# A minibinder for a Bacillaceae antibiotic biosynthesis monooxygenase

The target monooxygenase: MQLQLRLLQANEEKGGELFRSLSKVAKSSREENGCIQYVLHRSLEDEDVYVLYETWTDEEALHNHIQSAHYQTYRSEIEPIVKDRSVYKLEKLGS

The 83-residue starting binder: SKEREEKLAKILKRVLRLIDKDVMSDPNLSREEKVEFGLIEVDVALNVYLKNEKDPEYKEKVKKQFYKLAEEYVDIKDELQKQ

The site combined a target helix carrying G16, F19, R20, S23, K24 and K27 with strand residues L40 and R42 and loop residues L44 and E47. Initially, the binder's first helix offered mostly charged side chains, while its second laid F37, I40 and E41 against target F19. Every structure here was modelled, and every binding outcome predicted rather than measured.

## 1. R17N

Incorporating R17N was predicted to reduce affinity sharply. In the binder's first helix, R17 had formed a salt bridge with target E47. Asparagine, shorter and neutral, probably could not replace that pairing, and the candidate had no reliable placement. The starting design remained the incumbent.

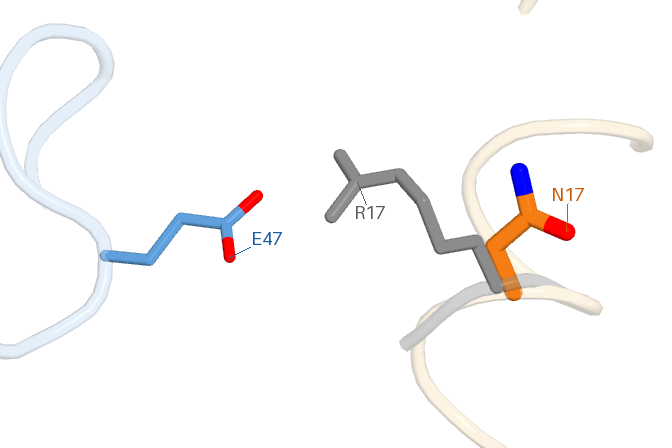
R17N near target E47, with the old side chain gray, the new one orange and the target blue. In every panel, a dashed line is a polar contact in that particular model; a bond that most other predictions lack is treated as absent in the text.

## 2. L18A, D22A, F37G, E41Q

When these substitutions were introduced, the predicted complex was far weaker, its geometry uncertain. Binder L18 had rested against target R42 and E47, binder D22 and E41 had paired with that arginine, and binder F37 had covered the target helix. Charge and nonpolar surface disappeared together, so no single loss could be blamed.

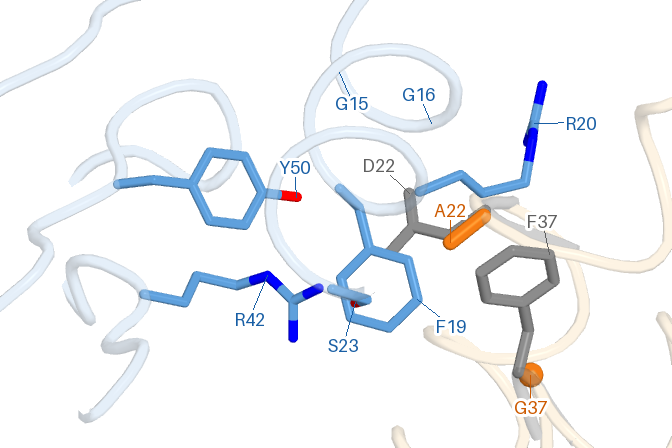
D22A and F37G, overlaid on the incumbent's pose, near target G16, F19, R20, S23 and R42.

## 3. L18H, D22T, I40Q, V44Y

After these substitutions, predicted affinity was much lower, and no dependable binding mode emerged. Binder D22 had made a backbone hydrogen bond to target R20 and a salt bridge to target R42. Threonine removed its charge, while binder positions 18 and 40 became more polar and position 44 much bulkier. Any of these might have contributed.

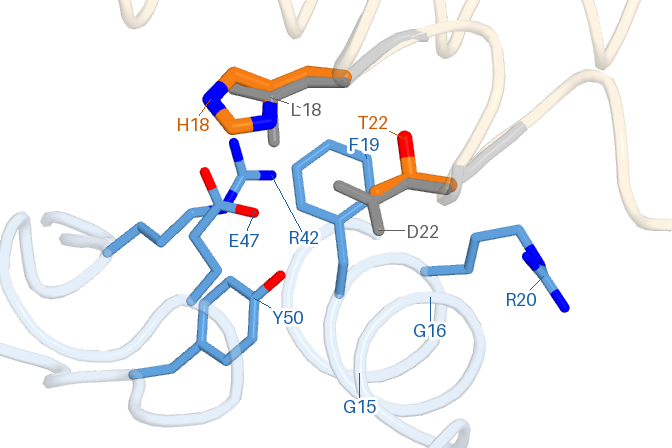
D22T and L18H near target G16, F19, R20, R42 and E47.

## 4. R14N, I40E, E41F, V62L

So, this candidate versus the incumbent: it was predicted to bind far more weakly, with no settled orientation. The charges pairing binder R14 with target E47, and binder E41 with target R42, were gone. I40E also put an acid where a nonpolar group had met target F19. Binder V62, in the third helix, had made no steady contact.

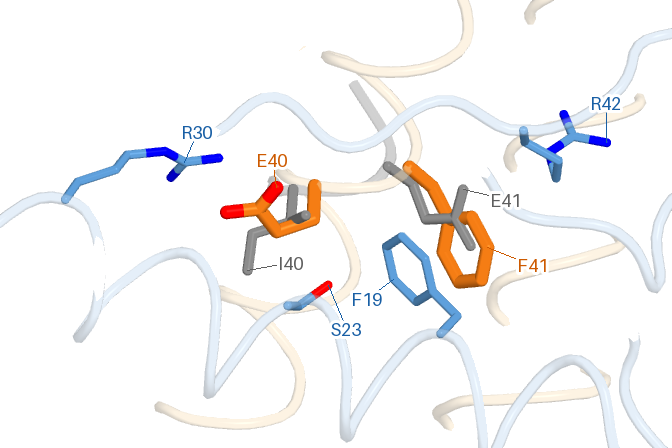
I40E and E41F near target F19, S23 and R42.

## 5. I40V

Incorporating I40V was predicted to boost affinity greatly. Valine, one carbon smaller, touched target F19 and S23 just as isoleucine had, so these contacts did not explain the gain. Perhaps the smaller side chain let the second helix settle more comfortably. This candidate became the incumbent.

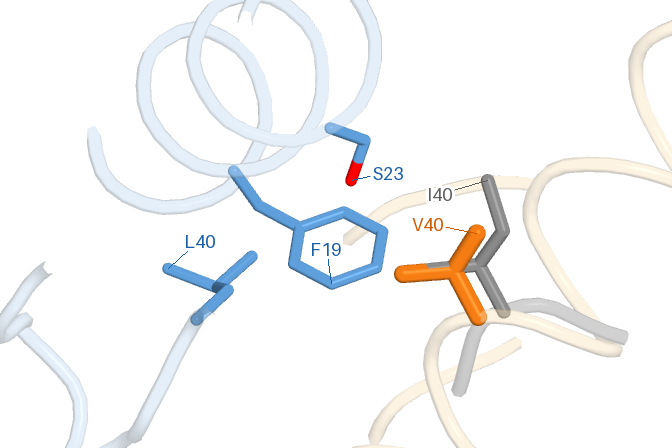
I40V near target F19, S23 and L40.

## 6. V44I, V48A

When V44I and V48A were introduced, the modelled complex was tighter. In the second helix, binder V44 had leaned on target L40; isoleucine kept that contact and also reached target F19. Alanine at 48 gave up a glancing contact with target L44. Broader hydrophobic packing was a plausible explanation, although neither substitution was tested alone. Both were carried forward.

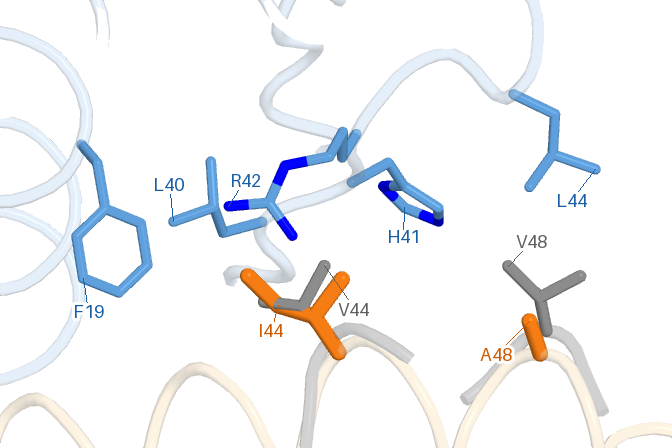
V44I and V48A near target F19, L40, R42 and L44.

## 7. L8A, V23I

After L8A and V23I, computed affinity was much lower, and the binder's position was uncertain. Binder V23 had only grazed target F19 and R20, and binder L8 had no lasting target contact, so the interface offered little explanation. Losing leucine might have disturbed the binder's own packing.

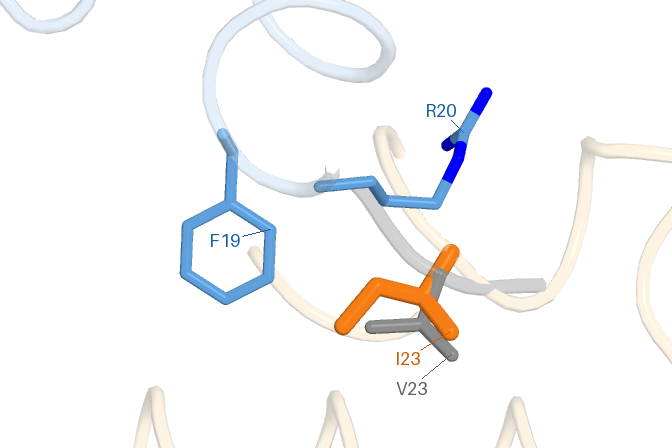
V23I, overlaid on the incumbent's pose, near target F19 and R20.

## 8. V23I, P27K

Against the incumbent, this candidate was predicted to bind far more weakly. Yet binder I23 now sat against target F19, and binder L29 gained contact with target R20. Position 27, in the binder's loop, engaged the target neither before nor after. Its proline may have helped shape that loop; the added contacts alone were a poor guide.

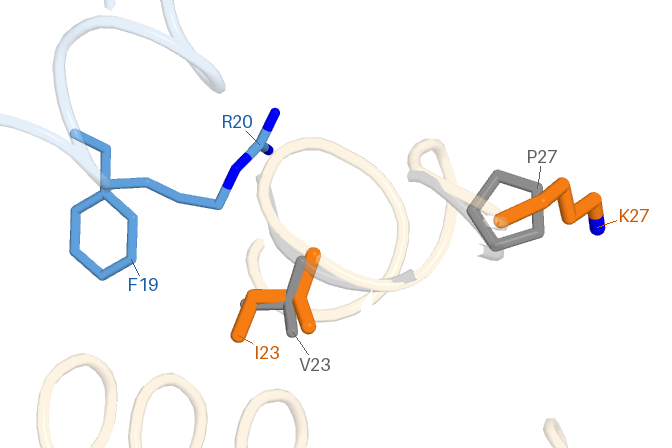
V23I and P27K with target F19 and R20.

## 9. L29V, E36D

Incorporating L29V and E36D was predicted to cut affinity steeply, leaving no convincing arrangement. Binder L29 had brushed target R20 from the loop, and binder E36 had paired with target K27 from the second helix. Both replacements kept the chemical character but shortened the side chain, suggesting that reach mattered at one or both positions.

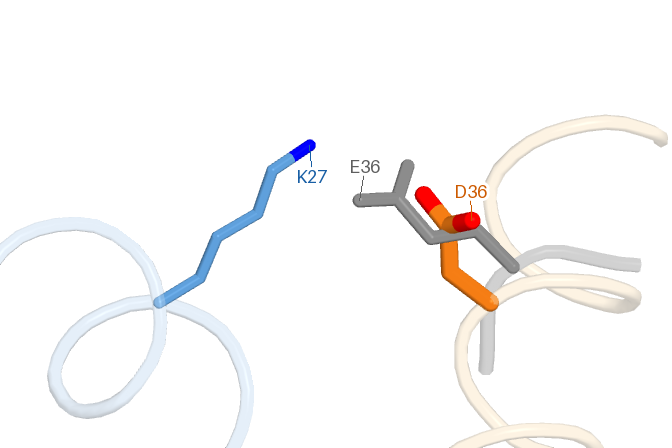
E36D, overlaid on the incumbent's pose, near target K27.

## 10. I44H

When I44H was introduced, the predicted complex was weaker. Histidine retained contact with target F19 but lost target L40. Elsewhere, binder V40 lost target S23, while binder L29 gained target R20. A polar ring probably suited this hydrophobic patch less well than isoleucine, which stayed.

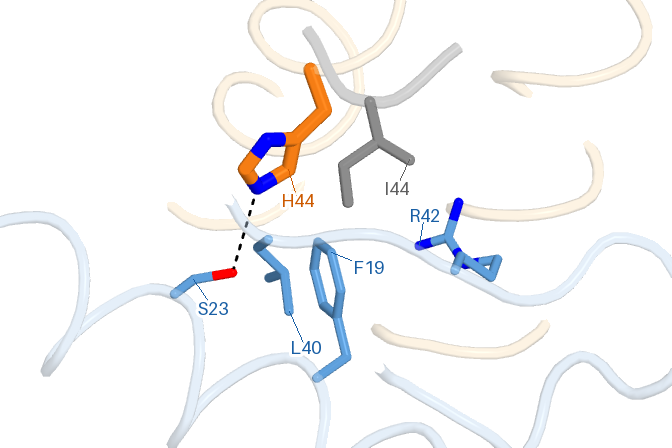
I44H near target F19, S23, L40 and R42.

## 11. K7L, V23I, L39Q, E72K

After these substitutions, predicted affinity was higher, and all four entered the incumbent. Binder I23 firmed up the contact with target F19, binder L29 met target R20, and binder Y49 reached target L44. Binder positions 7, 39 and 72 had no steady target contact before or after. The I23 and L29 contacts had also appeared in candidate 8, which fared badly, so the accompanying substitutions apparently mattered.

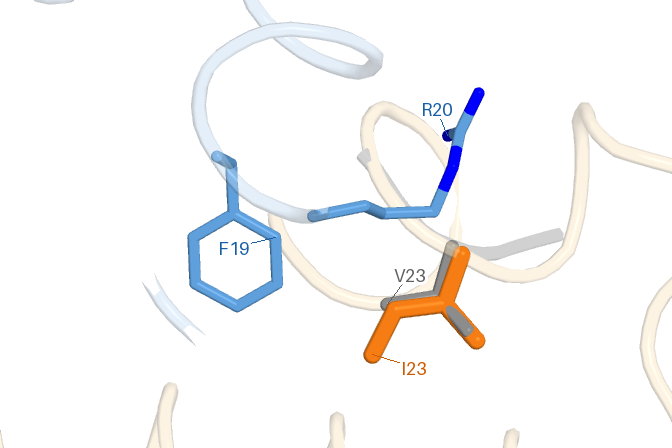
V23I near target F19 and R20.

## 12. R17A, I23L, F37L, E41Q

So, this candidate versus the new incumbent: predicted binding was far weaker, and no trustworthy placement remained. R17A and E41Q removed the charges that had paired with target E47 and R42. I23L and F37L stayed hydrophobic but reshaped two contacts with target F19. These effects could not be separated.

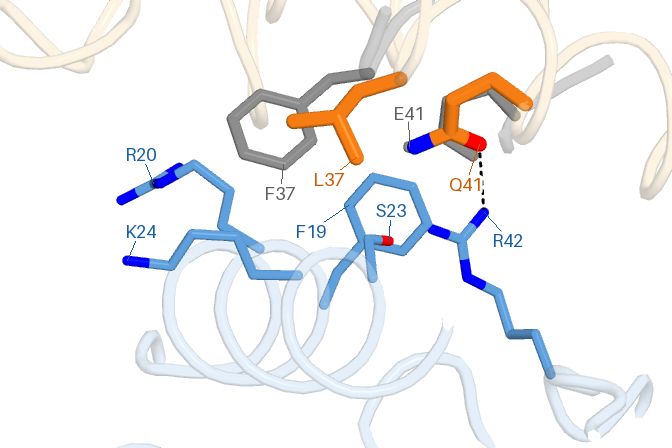
F37L and E41Q near target F19, R20, S23, K24 and R42.

## 13. R17H, F37N

Incorporating R17H and F37N was predicted to reduce affinity greatly, leaving the orientation unresolved. Binder F37 had spanned target F19, R20, S23 and K24, a surface that small, polar asparagine was unlikely to cover. Mostly neutral histidine was probably also a poor partner for target E47.

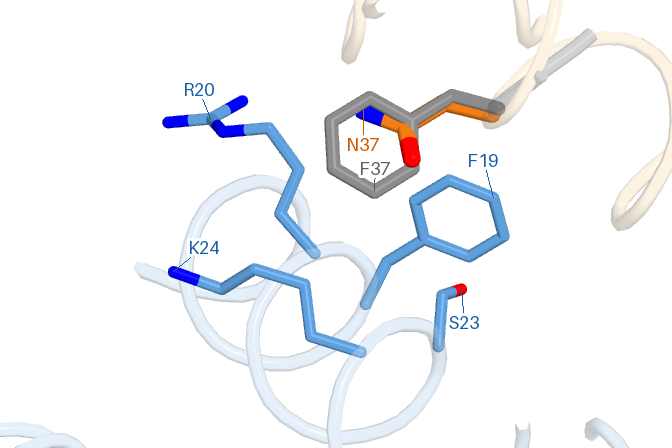
F37N, overlaid on the incumbent's pose, near target F19, R20, S23 and K24.

## 14. R17H, L18D, E41Y, Y49N

When these substitutions were introduced, the modelled complex was much weaker and poorly defined. Two salt-bridging residues were replaced, along with binder L18 and Y49, which had lain against target R42 and L44, respectively. An acid at binder position 18 apparently did not compensate, despite the nearby target arginine.

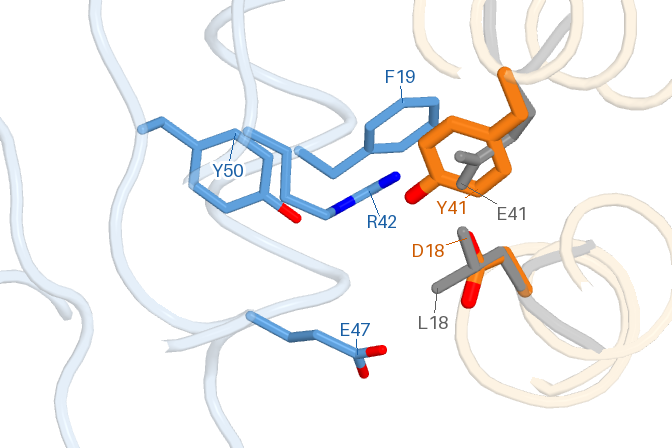
E41Y and L18D, overlaid on the incumbent's pose, near target F19, R42, E47 and Y50.

## 15. R17W, L18T, L29E, E41K

After these substitutions, expected affinity was far lower, with no credible bound arrangement. E41K reversed a charge facing target R42, plausibly turning attraction into repulsion. However, R17W also removed a partner of target E47, and the leucines touching target R42 and R20 gave way to polar residues, so the cause remained open.

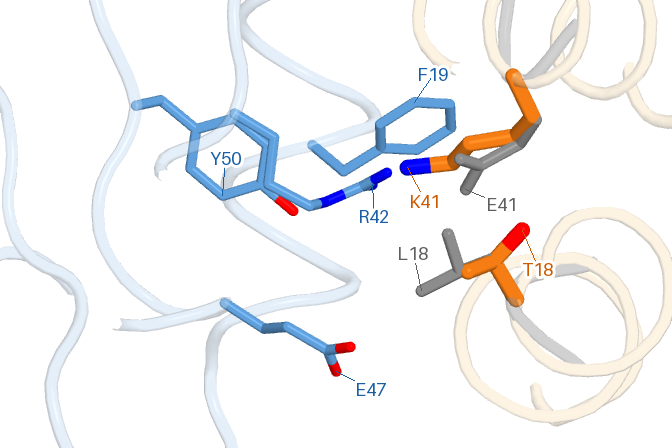
E41K and L18T, overlaid on the incumbent's pose, near target F19, R42, E47 and Y50.

## 16. R14K, F37M

Against the incumbent, this candidate was predicted to bind much more weakly. Binder R14 had bridged to target E47 despite lying near the like-charged target R42; lysine only skimmed target L44 and E47. Methionine kept phenylalanine's partners except target S23. Binder I44 also lost target F19, and binder Y49 lost target L44, suggesting that two mild-looking substitutions had loosened the wider interface.

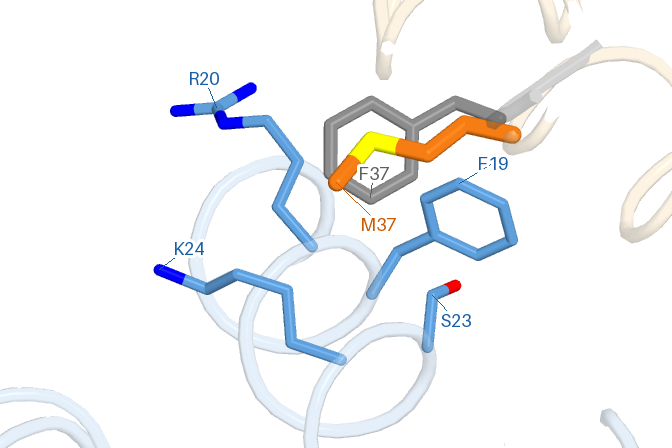
F37M near target F19, R20, S23 and K24.

## What the predictions favored

The best design was candidate 11, carrying K7L, V23I, L39Q, I40V, V44I, V48A and E72K. It was predicted to bind far better than the start, with a confidently modelled interface.

Its sequence: SKEREELLAKILKRVLRLIDKDIMSDPNLSREEKVEFGQVEVDIALNAYLKNEKDPEYKEKVKKQFYKLAEKYVDIKDELQKQ

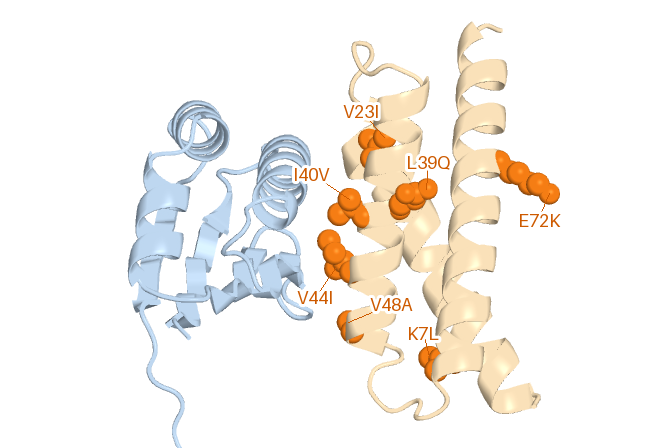
The final complex, with the target pale blue, the binder pale orange and side chains differing from the start as orange spheres.

The predictions favored hydrophobic cover around target F19: on the binder, aromatic F37, compact V40, and I44 extending toward target L40. Binder I23, L29 and Y49 widened that cover, although I23 appeared in poor candidates too.

Around this patch, they favored complementary charges: binder R14 and R17 toward target E47, binder D22 and E41 toward target R42, and binder E36 toward target K27. Only R17 was tested alone, and binder D26, paired with target R20, was never varied.

The changes to avoid, judging mostly from combined substitutions, were neutralizing, reversing or shortening those charged partners, replacing F37, and putting polar side chains into the hydrophobic patch.